# Fitting a nanobody to a CheW-like domain

An arginine projects from a loop beside two neighbouring glutamates on the target, a bacterial CheW-like domain-containing protein. The rest of the site is mostly strands, mixing hydrophobic and charged side chains.

Target: MMFLYVRVGNRDVALRLEDVEEVVKKKTLTPIPLSPPGFEGVMLLRGSPVPVYSLSSIMGEEKGEGKIVVVLKEKRGLLVDEVLGIKKGEPTPLSGSELASGTLGDTVVLDIEKIKRRIKW

Starting nanobody: QVQLVETGGGLVQPGGSLRLSCTASGFLSDYLLRTWYRQAPGKQRELVAVILLLNNDKNYTDSVRGRFTISRDNTKNMVYLQMNSLKPEDTAVYYCNVRLPSSWGQGTQVTVSS

Here is the predicted structure of the unmutated complex.
Amino acid sequence: MMFLYVRVGNRDVALRLEDVEEVVKKKTLTPIPLSPPGFEGVMLLRGSPVPVYSLSSIMGEEKGEGKIVVVLKEKRGLLVDEVLGIKKGEPTPLSGSELASGTLGDTVVLDIEKIKRRIKW
Amino acid sequence: QVQLVETGGGLVQPGGSLRLSCTASGFLSDYLLRTWYRQAPGKQRELVAVILLLNNDKNYTDSVRGRFTISRDNTKNMVYLQMNSLKPEDTAVYYCNVRLPSSWGQGTQVTVSS
Repeated sequence: MMFLYVRVGNRDVALRLEDVEEVVKKKTLTPIPLSPPGFEGVMLLRGSPVPVYSLSSIMGEEKGEGKIVVVLKEKRGLLVDEVLGIKKGEPTPLSGSELASGTLGDTVVLDIEKIKRRIKW
Repeated sequence: QVQLVETGGGLVQPGGSLRLSCTASGFLSDYLLRTWYRQAPGKQRELVAVILLLNNDKNYTDSVRGRFTISRDNTKNMVYLQMNSLKPEDTAVYYCNVRLPSSWGQGTQVTVSS
């Protein structure tokens, strides 16, 4: 199984590549008044609106430069600081985590379904 | 408006080689991920190869590792899939980087048969 490795603050995490639709440089984000913490705004991607959320805010990590948007298949974006690469692996399951499904060595694999619940797509 | 066009498919004997090309019309400088997918009749579309343009990091599904090579030509805004040692199970329609909201493109047919 393939994973996209990203940096968020001082931490590296992994996303399942099959959940990722695109990886794009951040474009102009249009803010929405009264949006919840962690919502960064709406980005237009080929004319389609993509709501973008700060992955550092979701994870409670330090804010970084936030230059890259990882677009998920549900047409939502996660703002991350860097994209590090693509690696194969078989995660060790992790139970009881609010955001994660497993680990690849020292790297946490985020669970998109748990993230969706945290931010109430 | 961005369109991705796959070319280079065809009929080839087992053990043969083909080179697929993915040509972009329009502006793609913000898109950092290029992928090749394939879909055989009656099967789910599967990822074949991926390249991250930021650092040329590459990866492949196990069934093609060592036989297929993804690459790019920055001067022509093109991405390639070099397919060597082709097998009948590689027979499929091949698509590049087409998970845009509008639709998958037409793809290019690869048929490996004696």

Every effect described rests on a model's assessment of a predicted interface, so neither structures nor outcomes are measured. Numbering runs sequentially along each chain, and all changes are in the binder.

## 1. Mutant D57N

Q: What does D57N do in CDR2?

A: It is predicted to be tolerated, without improvement, so D57 stays. Both residues rest against target G85 and hydrogen-bond to the I86 backbone, suggesting that the charge is dispensable.

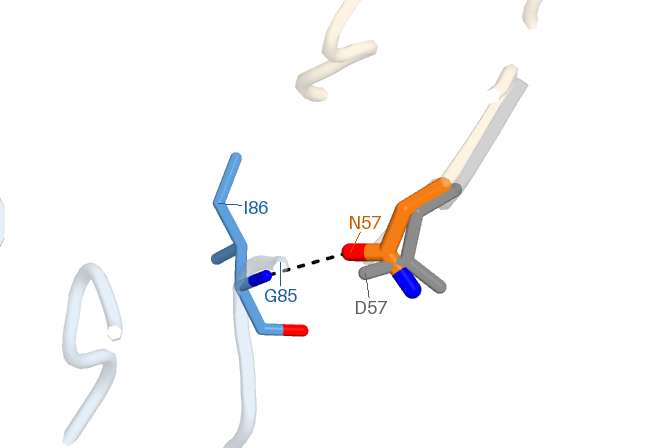
D57N beside target G85 and I86, with the old side chain gray, the new one orange and target residues blue. The close-ups each come from a single predicted structure, whose polar contacts are dashed; only those that persist from model to model count as bonds in the text.

## 2. Mutant S29Y/V50W/L100S

Q: How does S29Y/V50W/L100S, one change per CDR, fare?

A: It is predicted to be severely damaging, and no reliable complex emerges. Tryptophan may crowd target L17 and I86, where V50 sits, but the three effects cannot be separated.

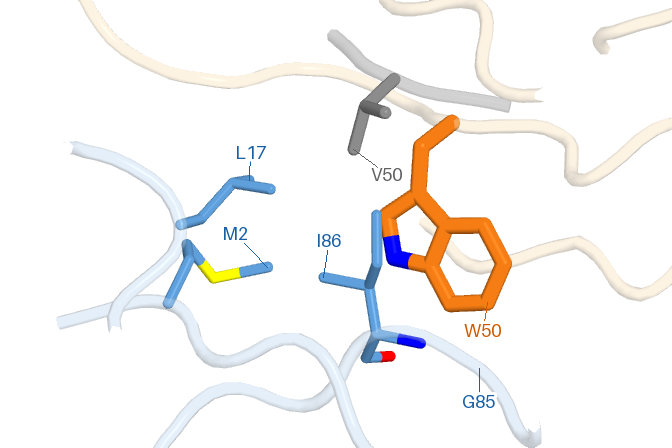
V50W beside target M2, L17, G85 and I86.

## 3. Mutant P101R

Q: What follows from P101R in CDR3?

A: This is predicted to be advantageous and becomes the best design so far. Proline only grazes target E21, whereas arginine hydrogen-bonds to the backbone of target L17 and E18. Its reach and donor groups may outweigh repulsion from nearby target K73.

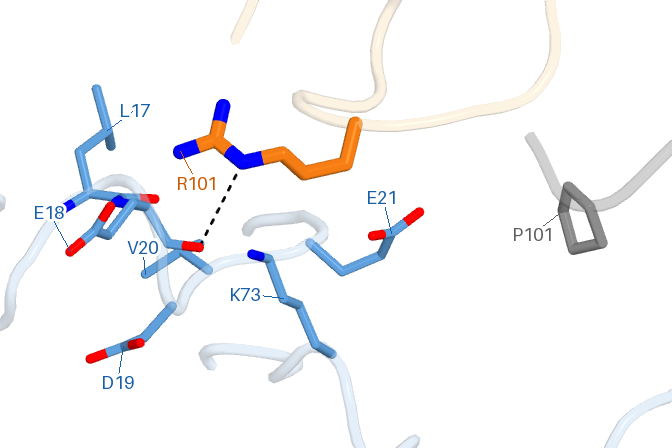
P101R near target L17, E18, E21 and K73, with the old binder laid onto the new pose.

## 4. Mutant S29P/L32E/S103T

Q: What about S29P/L32E/S103T, spanning CDR1 and CDR3?

A: The combination is predicted to be highly damaging. Binder E32 holds target V23 but loses leucine's packing against V24, K25 and I68. Binder positions 29 and 30 also lose their backbone bonds to K25. Position 103 makes no lasting contact either way, so CDR1 is the likelier cause.

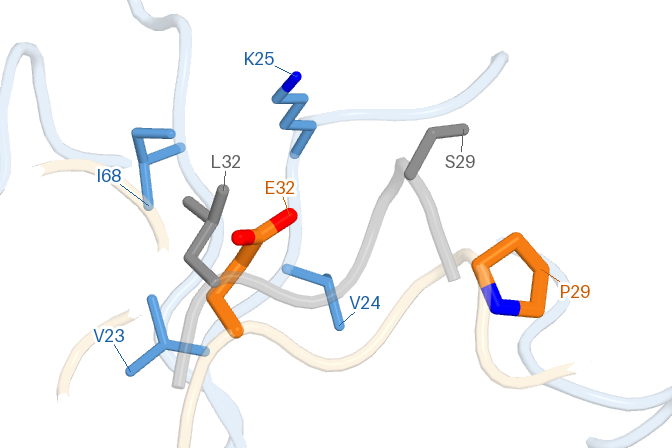
L32E and S29P beside target V23, V24, K25 and I68.

## 5. Mutant L33V

Q: Does shortening a CDR1 side chain with L33V matter?

A: It is predicted to be tolerated, with no advantage, and is not kept. Valine meets target V23 as leucine does, so the smaller hydrophobic group apparently suffices.

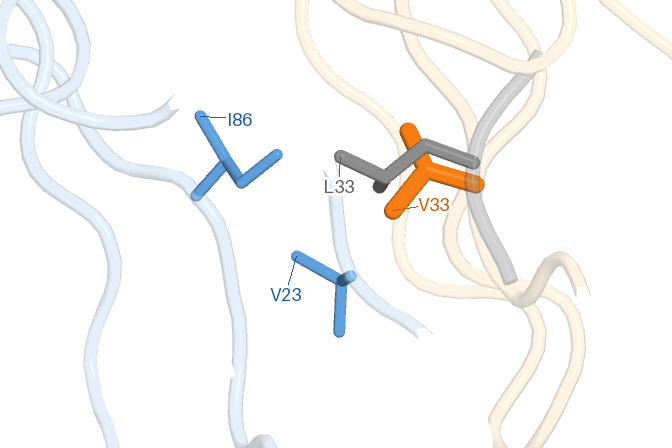
L33V beside target V23 and I86.

## 6. Mutant L33M/R99G/L100R

Q: How does L33M/R99G/L100R, in CDR1 and CDR3, compare?

A: Predicted to be advantageous, it is carried forward alongside P101R. Binder M33 reaches target L17 as well as V23. Glycine gives up binder R99's salt bridges to target E21 and E22, but removes a positive charge near target R46. Binder R100 loses leucine's packing while keeping the backbone bond to E21. No single change can take the credit.

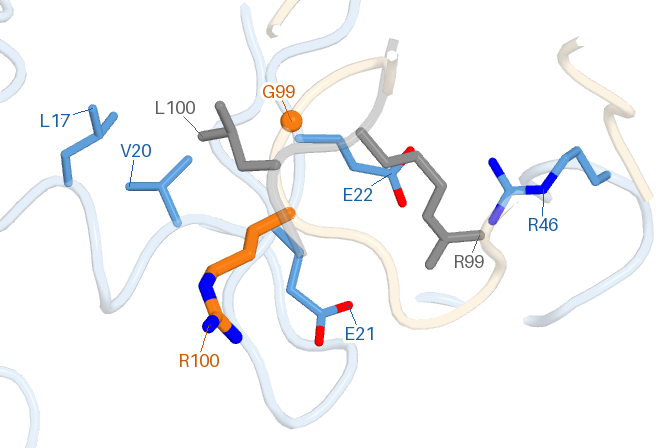
L100R and R99G beside target L17, E21, E22 and R46.

## 7. Mutant D30Y/L32H/V98G

Q: What happens with D30Y/L32H/V98G in the same two loops?

A: It is predicted to be severely damaging, leaving the binder's placement uncertain. The changes remove binder D30's salt bridge to target K27 and put a polar ring where L32 meets target V23 and I68. Binder V98 has little contact to lose, though any of the three could contribute.

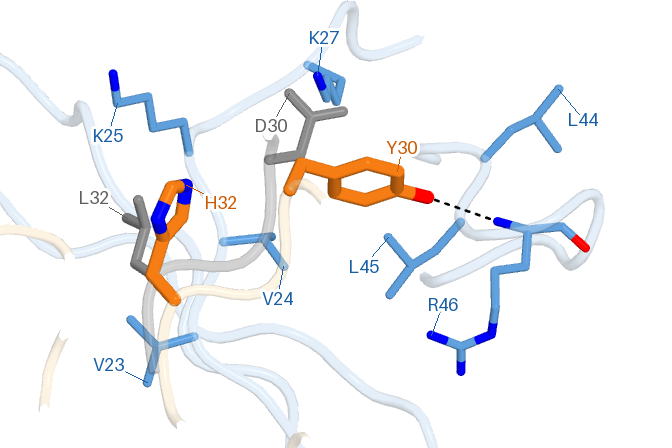
D30Y and L32H beside target V23, V24, K25 and K27.

## 8. Mutant N55F

Q: How does CDR2 respond to N55F?

A: This change alone is predicted to be highly damaging, with no dependable binding arrangement. Asparagine hydrogen-bonds to the backbone of target L84. A phenyl ring cannot do that, and may also be too bulky.

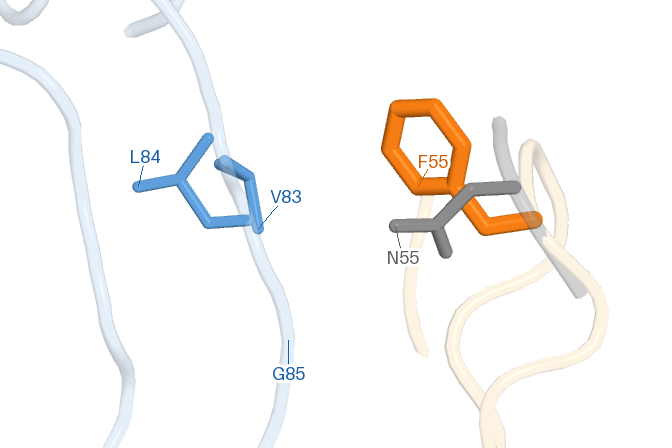
N55F beside target V83, L84 and G85.

## 9. Mutant V50L

Q: What does one extra carbon, V50L, do in CDR2?

A: It is predicted to be strongly damaging. Leucine still touches target I86, but binder M33, L52 and N59 lose contact with target V23, L4 and M2, respectively. The longer side chain may wedge the surfaces apart.

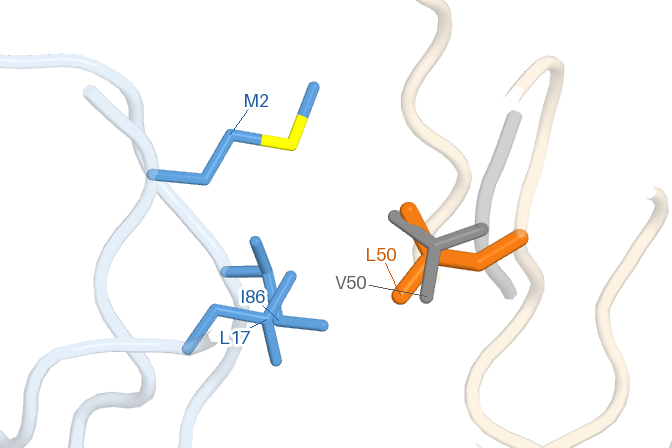
V50L beside target M2, L17 and I86.

## 10. Mutant D30R

Q: What if D30R reverses a charge in CDR1?

A: The reversal is predicted to be tolerated, though no better, and D30 remains. The salt bridge to target K27 becomes a pairing of like charges, while the backbone bond to target K25 survives. The backbone may matter more here than the charge.

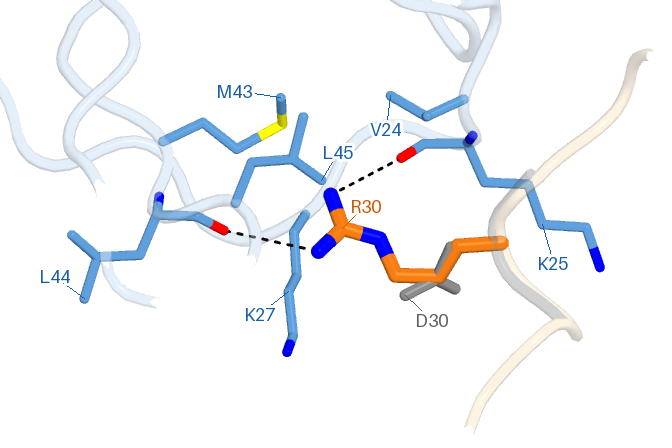
D30R beside target V24, K25 and K27.

## 11. Mutant L52I/G99A/R101K

Q: Where does L52I/G99A/R101K, in CDR2 and CDR3, lead?

A: Together these are predicted to be very damaging. Binder I52 keeps target I86 but trades L4 and G85 for V83. Binder A99 and K101 both touch target E22, yet the salt bridge that R101 now makes there disappears. Altered branching or the lost bridge could be responsible.

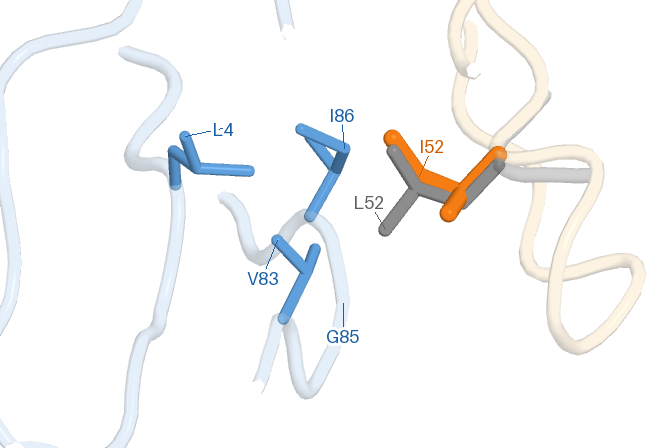
L52I beside target L4, V83, G85 and I86.

## 12. Mutant N59F

Q: What is the effect of N59F in CDR2?

A: It is predicted to be strongly damaging. Phenylalanine preserves packing against target M2 and I86 but loses the hydrogen bond to the I86 backbone, suggesting that the amide matters.

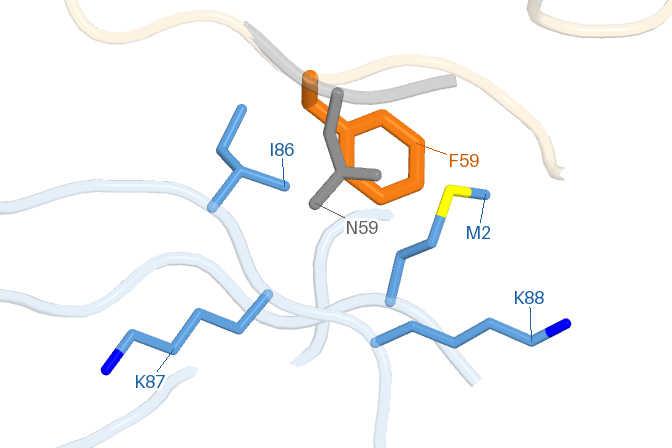
N59F beside target M2, I86, K87 and K88.

## 13. Mutant S29P/V98A/G99D

Q: How do CDR1 and CDR3 take S29P/V98A/G99D?

A: The mutant is predicted to be highly damaging. Binder D99 gains a salt bridge to target R46 but sits near acidic E21 and E22, which binder A98 only brushes. Backbone bonds from binder positions 29 and 100 to target K25 and E21 vanish. Repulsion and lost bonds may both contribute.

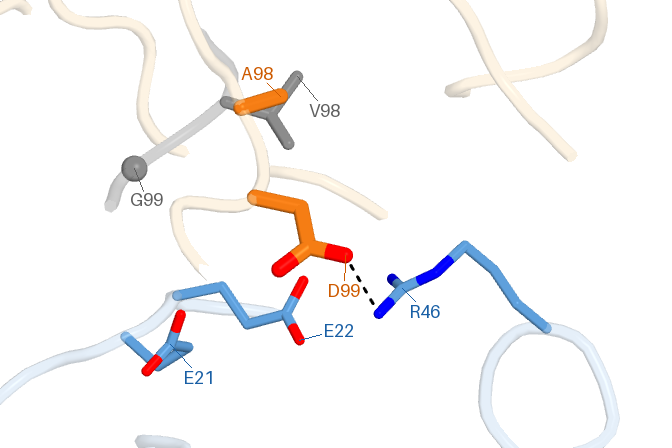
G99D and V98A near target E21, E22 and R46, with the old binder laid onto the new pose.

## 14. Mutant M33S

Q: What comes of M33S in CDR1?

A: Serine is predicted to be severely damaging, and the complex cannot be modelled with confidence. It is probably too small and polar to replace methionine against target L17 and V23.

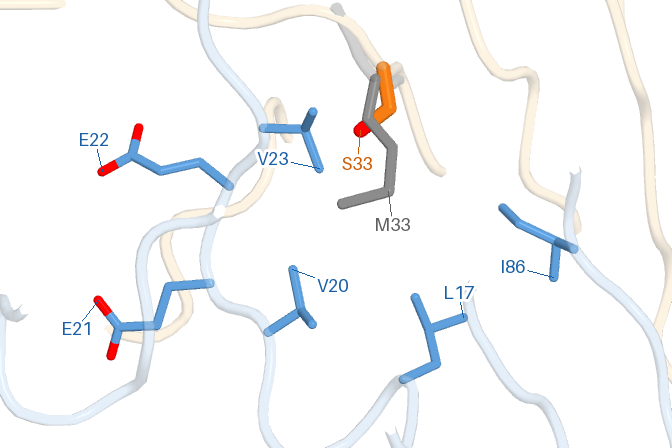
M33S near target L17 and V23, with the mutant laid onto the earlier design's pose.

## 15. Mutant S29A/M33W/R100N

Q: And S29A/M33W/R100N, across CDR1 and CDR3?

A: This is predicted to be very damaging, with no trustworthy placement. Tryptophan may overfill the space beside target L17 and V23, although the accompanying changes prevent a firm conclusion.

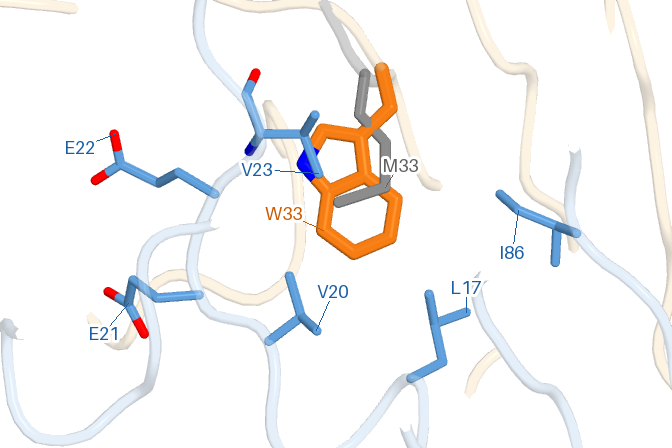
M33W beside target L17, V20, V23 and I86.

## 16. Mutant Y31W

Q: What does a larger ring, Y31W, do in CDR1?

A: It is predicted to be advantageous, giving a new best design so far. Tryptophan keeps tyrosine's packing against target E22, V24 and R46, adds L45, and hydrogen-bonds to E22 instead of R46. The broader ring, with its NH donor, seems to suit this partly hydrophobic, partly charged patch.

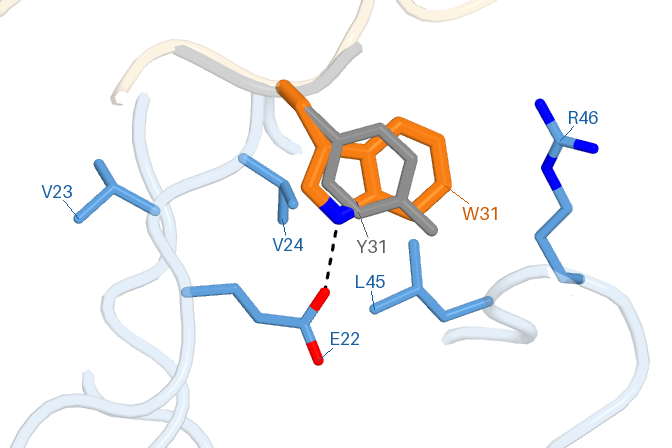
Y31W beside target E22, V24, L45 and R46.

## 17. Mutant L32G

Q: What happens next door with L32G?

A: Glycine is predicted to be strongly damaging. The backbone bond to target V23 persists, but packing against V23, V24, K25 and I68 goes, as do hydrogen bonds from binder S29, D30 and W31. Leucine probably steadies this stretch of CDR1.

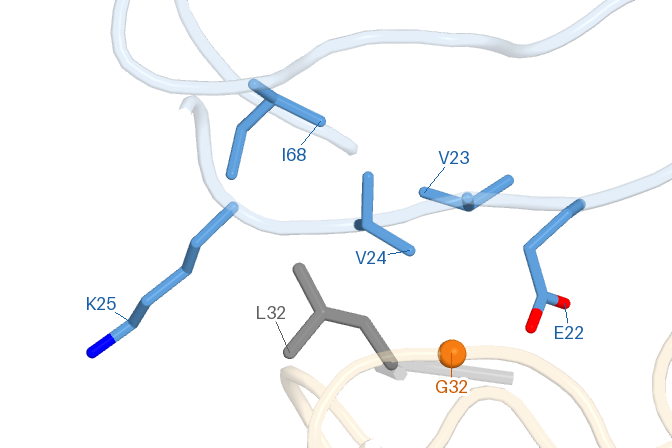
L32G beside target V23, V24, K25 and I68.

## What this target wants

The best design overall carries Y31W/L33M/R99G/L100R/P101R and is predicted to be far better than the start, with a confidently modelled interface.

Final nanobody: QVQLVETGGGLVQPGGSLRLSCTASGFLSDWLMRTWYRQAPGKQRELVAVILLLNNDKNYTDSVRGRFTISRDNTKNMVYLQMNSLKPEDTAVYYCNVGRRSSWGQGTQVTVSS

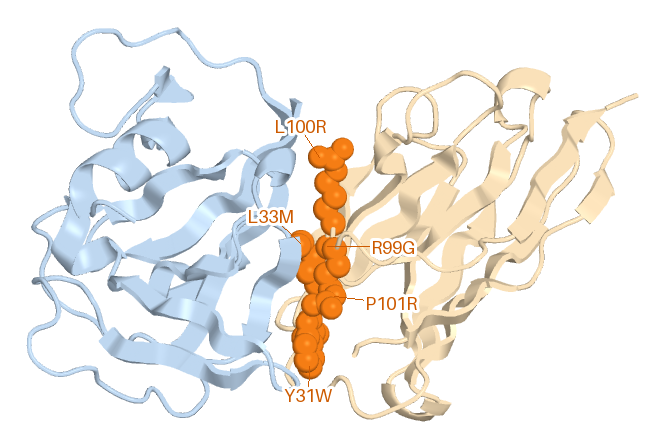
The final complex, with the target pale blue, the binder pale orange and side chains that differ from the start as orange spheres.

The predictions favor a CDR1 that pairs its backbone with target V23 and K25. It does best with tryptophan at 31, leucine at 32 and a hydrophobic, nonaromatic side chain at 33. In CDR2, they favor compact valine at 50 and probably leucine at 52 against target I86, with asparagines at 55 and 59 bonding to the target backbone.

In CDR3, arginine is favored at 101, near the target's glutamates, while G99 and R100 are supported only in combination with M33. Negative charge at binder positions 30 and 57 appears optional.

The predictions argue against extra bulk at binder position 50, phenylalanine at 55 or 59, and stripping the hydrophobic side chains from 32 or 33. Proline at 29, tryptophan at 33 and aspartate at 99 are also suspect, though each appears only alongside other changes.